# Designing a minibinder for a Streptomyces carrier domain

The target is a carrier domain-containing protein from Streptomyces, possibly just one domain of it.

Target sequence: MVREWDEHFDGLMRQVLKGLPAGAEIVPDLDLAAQGVDSMAIVELIVQVEETYGIVFPDEAIHPETFATPSALWKAISGQISPERSGEGL

Starting binder, 89 residues: SEEEEDAGLPPEERARRRAERIVRNNPGVRGFIPRLERIIEELIARADNPSESDRANIAIYLPMIPLLKLEDPERGAKYEAILKELLAQ

This is the structural model for those sequences.
Amino acid sequence: MVREWDEHFDGLMRQVLKGLPAGAEIVPDLDLAAQGVDSMAIVELIVQVEETYGIVFPDEAIHPETFATPSALWKAISGQISPERSGEGL
Amino acid sequence: SEEEEDAGLPPEERARRRAERIVRNNPGVRGFIPRLERIIEELIARADNPSESDRANIAIYLPMIPLLKLEDPERGAKYEAILKELLAQ
């Protein structure tokens, strides 16, 4: 089993994705909105992610594309852990 | 019975109760509320010419307004009205 994200993120995704069969792989480009992840669920996700990884999303990261798919969200998380571009926008 | 009350409630009241449950279930959400307010105030400061990215973000933030209304109903309503006007541009 090869995933682009770690076990902690996988667990968070499984908590937010109600319709996922037990043991099913989470598809990286899964449409989260179609799975019922709305703006309020995004607030819960932001808080849970920030607590889990010890990060704070910049305001610019809180936009529709960041939360469109598991892959997009994971890339945003990874960028905050490894902030190669963090100096550009404040 | 509480679930039955939610099912029969007007949309605003359902949104309020959902916001209450979210804060109860995730206490850290209280720390997000001031950040949401700051984001909204920065969008308002750019109100003369919102970008397409700003409009897309407003679509995410508008449904979060019930969280602001928990702390200050009048201020939450003010932000809601301004965000709706920005989307209409």

The site covers the target's helical stretch from S39 to E51, the adjoining D38, and residues from V56 to F67. It mixes hydrophobic side chains with acidic ones.

All structures and outcomes here are computed, so real binding may differ. Each candidate carries substitutions in the binder and is compared with the parent, the best design so far.

## R35→M, R38→P, P63→H

Against the parent, this candidate is predicted to lose heavily on affinity. No reliable pose emerges. The arginines in helix 3 had formed salt bridges with target E50 and D59, and P63 in helix 4 had rested on target S39. Lost charge pairing and a proline inside helix 3 are both plausible causes.

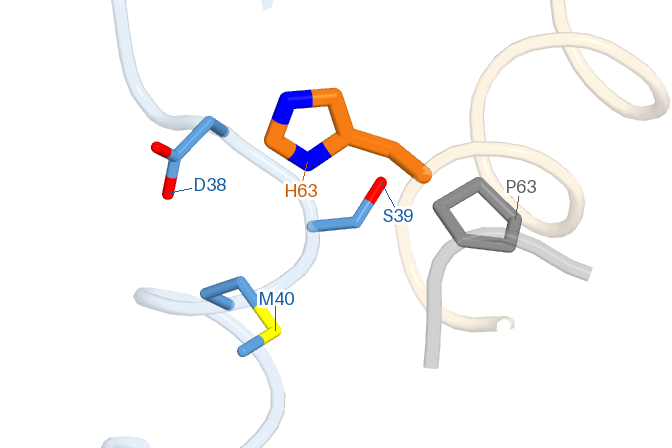
P63→H near target D38, S39 and M40, with the old side chain gray, the new one orange and the target's residues blue. Dashes in these pictures mark polar contacts in a single prediction; the description keeps to bonds found in a majority of the models.

## I39→M, E42→K, L67→V

Predicted binding rises with these substitutions, and the candidate becomes the parent. In helix 3, E42 sat near the like charge of target D59; lysine forms a salt bridge there, a likely but unisolated source of the gain. M39 keeps isoleucine's packing on target D59 and I62. V67 retains target M40 but releases V43, and binder Y61 loses a hydrogen bond.

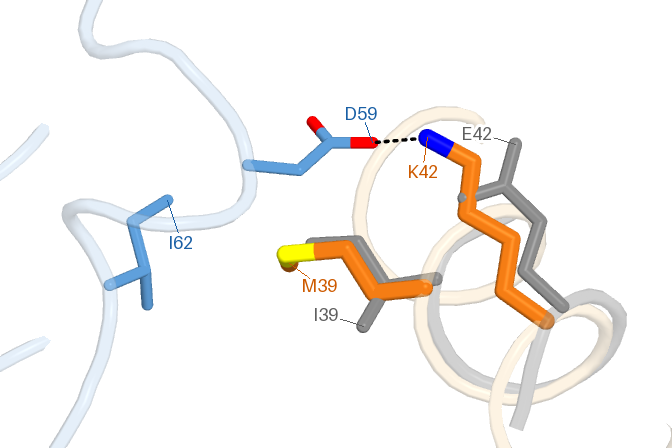
I39→M and E42→K beside target D59 and I62.

## A19→P, A59→L

Following this pair, the binder is expected to bind more weakly. P19 packs on target M40, which alanine only grazed, while position 59 still scarcely reaches target S39. Binder E3 loses its salt bridge to target K18. Proline may strain helix 2 enough to outweigh the added packing.

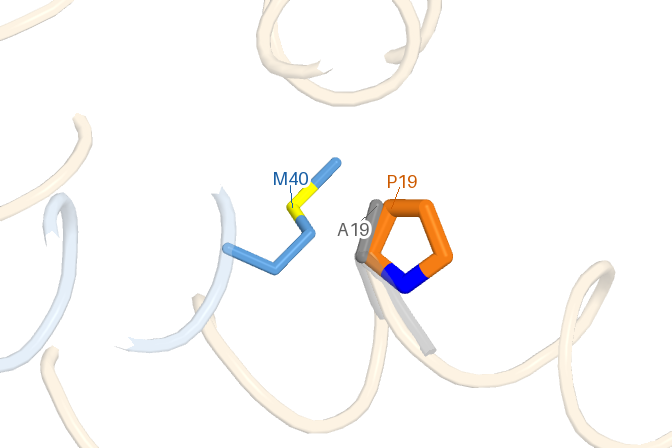
A19→P beside target M40.

## R18→I, M39→W, P63→Y

This candidate falls far behind the parent in predicted affinity. It has no dependable pose. Isoleucine cannot reproduce R18's salt bridge with target D38, and the large rings may crowd the places where M39 met target I62 and P63 met target S39.

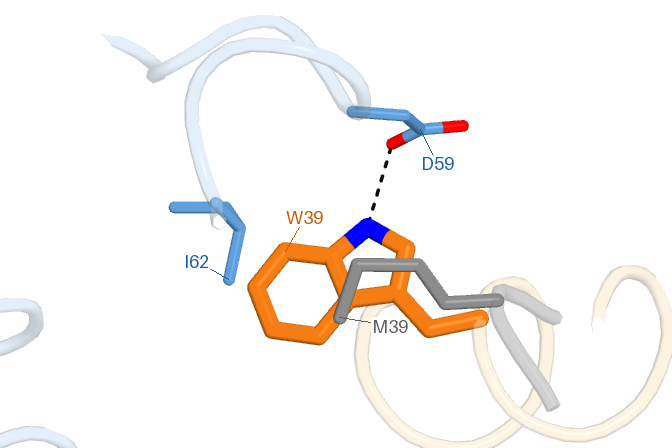
M39→W near target D59 and I62.

## P63→T, M64→Q

Modelled binding drops sharply with these helix 4 substitutions. Both new residues hydrogen-bond to the target backbone at S39, and Q64 also at M40. However, methionine's packing on target I42 disappears, as does binder I60's backbone hydrogen bond to target S39. The new polar bonds may not repay the cost of burying polar groups.

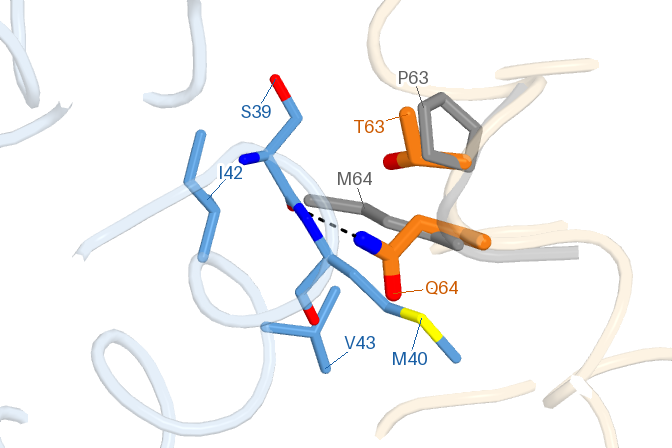
P63→T and M64→Q among target S39, M40, I42 and V43.

## E3→D, I22→V, R38→T

After these substitutions, the binder is predicted to bind about as strongly as before, and the parent stays. D3 preserves the salt bridge to target K18. The shorter V22 keeps target E44 but loses M40. T38 gives up the salt bridge to target D59, perhaps tolerably because binder K42 also pairs with it.

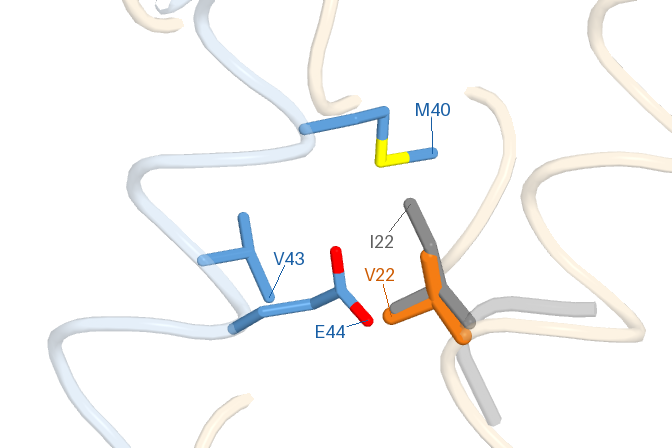
I22→V near target M40, V43 and E44.

## N26→F, M39→K, P63→Y

Against the parent, this candidate loses badly on computed affinity. The model cannot place it with confidence. Phenylalanine cannot make loop residue N26's hydrogen bonds to target E44 and Q48, lysine brings charge near hydrophobic target I62, and tyrosine adds bulk by target S39. Any of these could contribute.

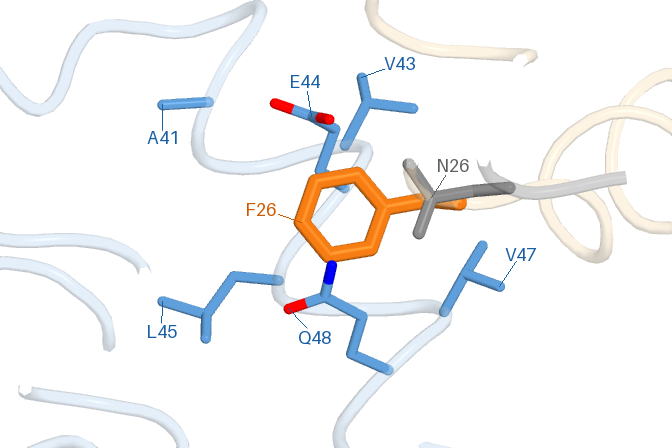
N26→F near target E44, V47 and Q48, with the candidate laid onto the parent's pose.

## R18→V, M39→L

Binding is expected to drop with this pair. V18 in helix 2 still packs on target M40 but cannot pair with target D38. L39 keeps methionine's partners, target D59 and I62, while smaller contacts shift nearby. The missing salt bridge is the likeliest explanation.

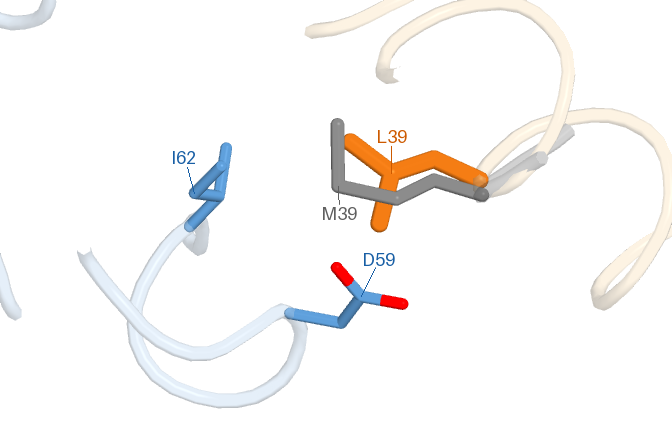
M39→L beside target D59 and I62.

## A15→I, I60→F

Following these substitutions, the binder is predicted to bind more strongly, making this the new parent. Position 15 only brushes target M40 either way. In helix 4, F60 keeps the backbone hydrogen bond to target S39 and the packing on I42 and P64, and extends to I62, H63 and F67. Binder Y61 also regains its hydrogen bond to the target's I62 backbone. The ring probably fills this largely hydrophobic patch better.

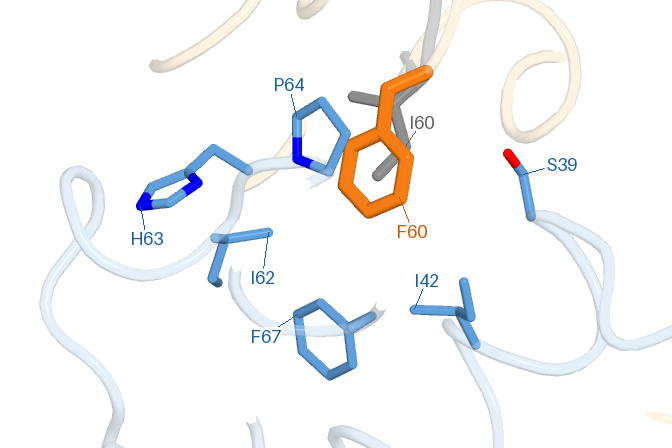
I60→F among target S39, I42, I62, H63, P64 and F67.

## I15→T, N26→S

This candidate roughly ties with the parent on predicted affinity and is not carried forward. T15 remains marginal to target M40. S26 keeps the hydrogen bond and packing with target E44 but loses Q48, suggesting that the Q48 bond is dispensable.

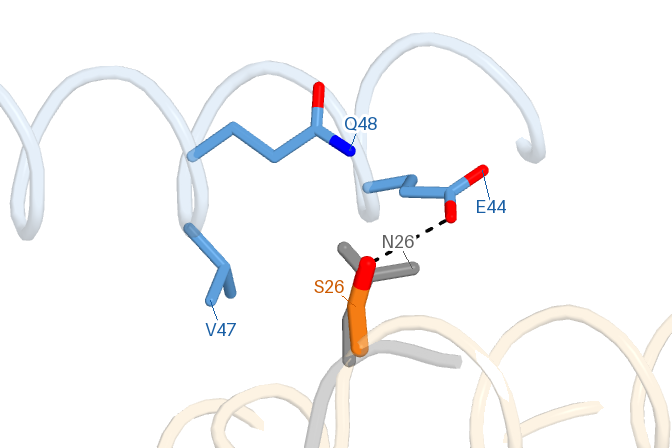
N26→S near target E44, V47 and Q48.

## I22→K, N26→W

Computed binding declines with this pair. K22 trades packing on target E44 for a salt bridge to D38, while binder R18 loses both D38 and M40. W26 spreads across target V16, K18, M40, A41 and E44 but forfeits asparagine's hydrogen bonds. The added surface seems not to compensate for the displaced contacts.

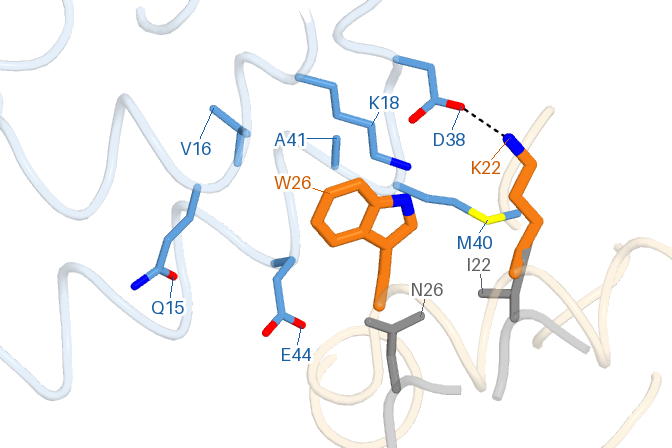
I22→K and N26→W near target K18, D38, M40 and E44, with the parent laid onto the new pose.

## I22→P, M64→L

After these substitutions, the binder is expected to bind more weakly. P22 still packs on target M40 and E44, and L64 adds target M40 to methionine's S39 and V43. Yet binder R18 loses target D38 and M40, and binder N26 loses its hydrogen bond to target E44. Proline may distort helix 2, shifting those neighbors.

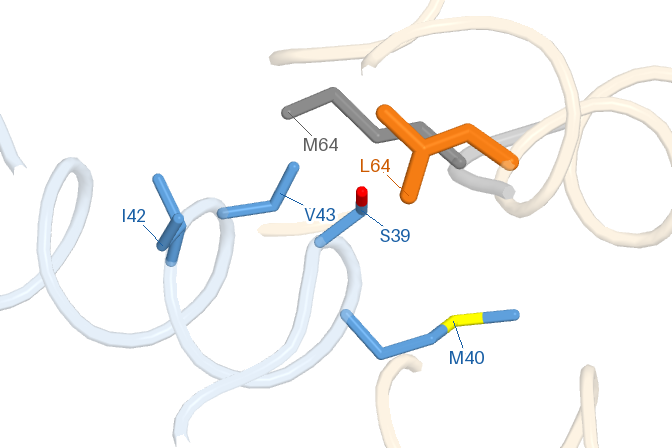
M64→L among target S39, M40, I42 and V43.

## V29→I, F60→N, M64→Q

Against the parent, this candidate loses by a wide margin on predicted affinity. No trustworthy pose is found. V29→I modestly enlarges a contact with target V43 and V47. The other substitutions put polar amides where F60 and M64 covered target I42, I62 and V43, probably the greater disruption.

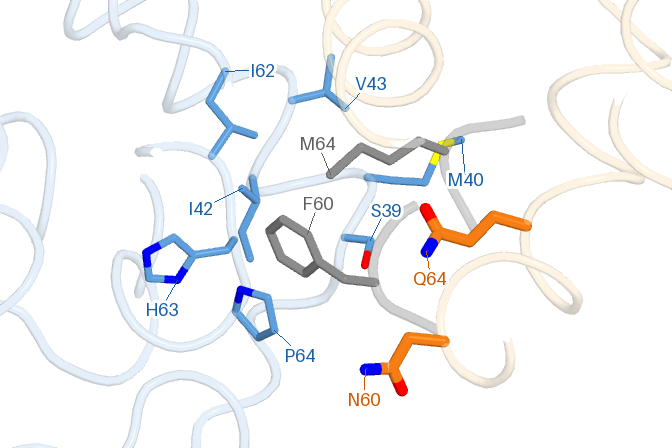
F60→N and M64→Q near target I42, V43, I62 and P64, with the candidate laid onto the parent's pose.

## F32→L, Y61→F

Modelled binding rises with this pair, which is carried forward in a new parent. L32 in helix 3 keeps target V43 and I46 and exchanges I62 for V47. F61, lacking the hydroxyl, packs on target I62 instead of hydrogen-bonding to its backbone. Together they may fit the hydrophobic surface more closely.

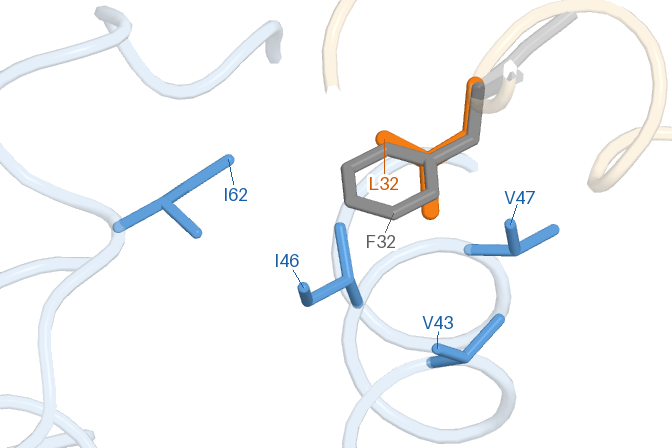
F32→L among target V43, I46, V47 and I62.

## R35→K, K42→Y, F60→Y

Following these substitutions, the binder is predicted to bind less tightly. K35 keeps the hydrogen bond to the target's F57 backbone but moves its salt bridge from E50 to D59. Y42 loses target D59 and finds no lasting partner. Y60 retains target H63 and P64 but leaves I42, I62 and F67, perhaps because its hydroxyl resists burial.

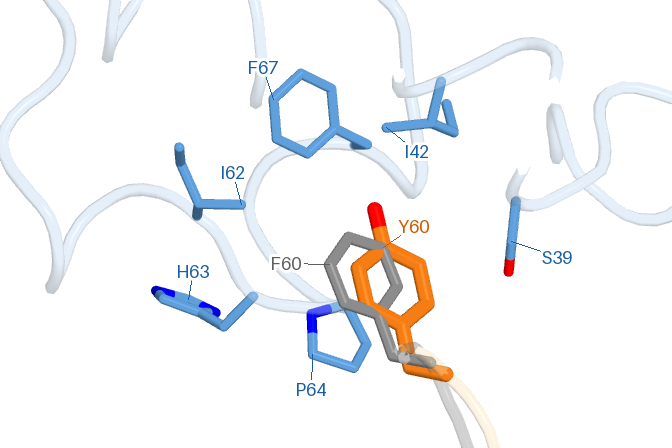
F60→Y near target I42, I62, H63, P64 and F67.

## I15→R, M64→Y

This candidate trails the parent greatly in expected affinity. R15 loses an already faint contact with target M40, and Y64 packs on target S39 and V43 just as methionine did. These contacts do not explain so large a loss.

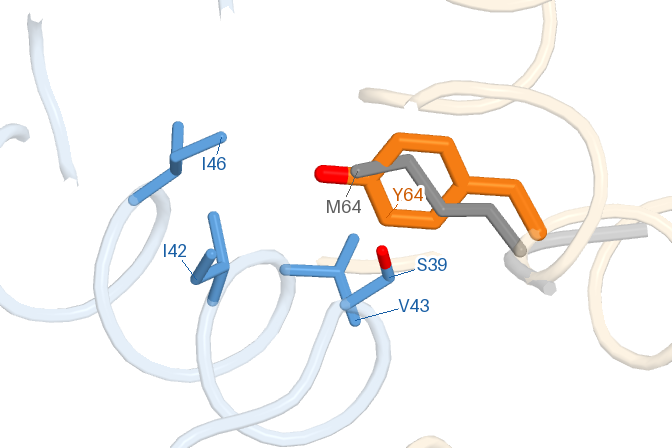
M64→Y near target S39, I42, V43 and I46.

## The final design

The best design combines A15→I, F32→L, I39→M, E42→K, I60→F, Y61→F and L67→V. It is predicted to bind far better than the start, with a confidently modelled interface.

Final sequence: SEEEEDAGLPPEERIRRRAERIVRNNPGVRGLIPRLERMIEKLIARADNPSESDRANIAFFLPMIPVLKLEDPERGAKYEAILKELLAQ

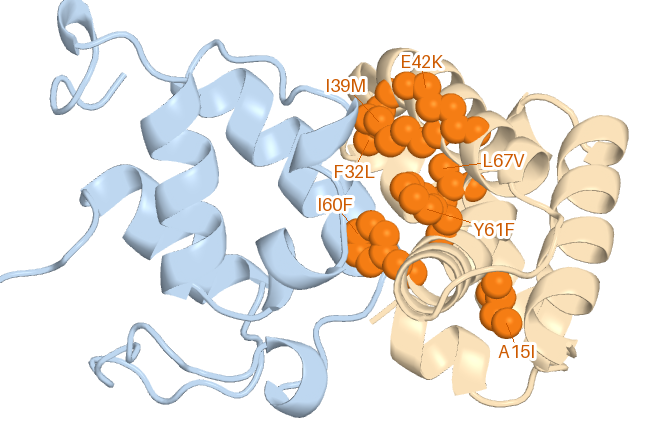
The final complex, with the target pale blue, the binder pale orange and side chains that differ from the start as orange spheres.

## What this target wants

The predictions favor a hydrophobic center bordered by positive charges, though every substitution was tested alongside others.

In the center, binder V29 and L32 cover target V43 and V47, while M39 and F61 meet target I62. Phenylalanine at binder position 60 spans target I42 through to P64 and F67. Binder I22 and V67 pack on target M40. Binder P63 and M64, against target S39, are best kept, since every candidate replacing either fares worse.

At the border, the predictions favor binder R18 for target D38, R35 for target E50, and K42 for target D59, where R38 appears less important. A small hydrogen-bonding residue at binder position 26 suits target E44.

They disfavor an acid facing target D59, new prolines in helices 2 and 3, large rings at binder position 26, and polar side chains at binder positions 60 and 64.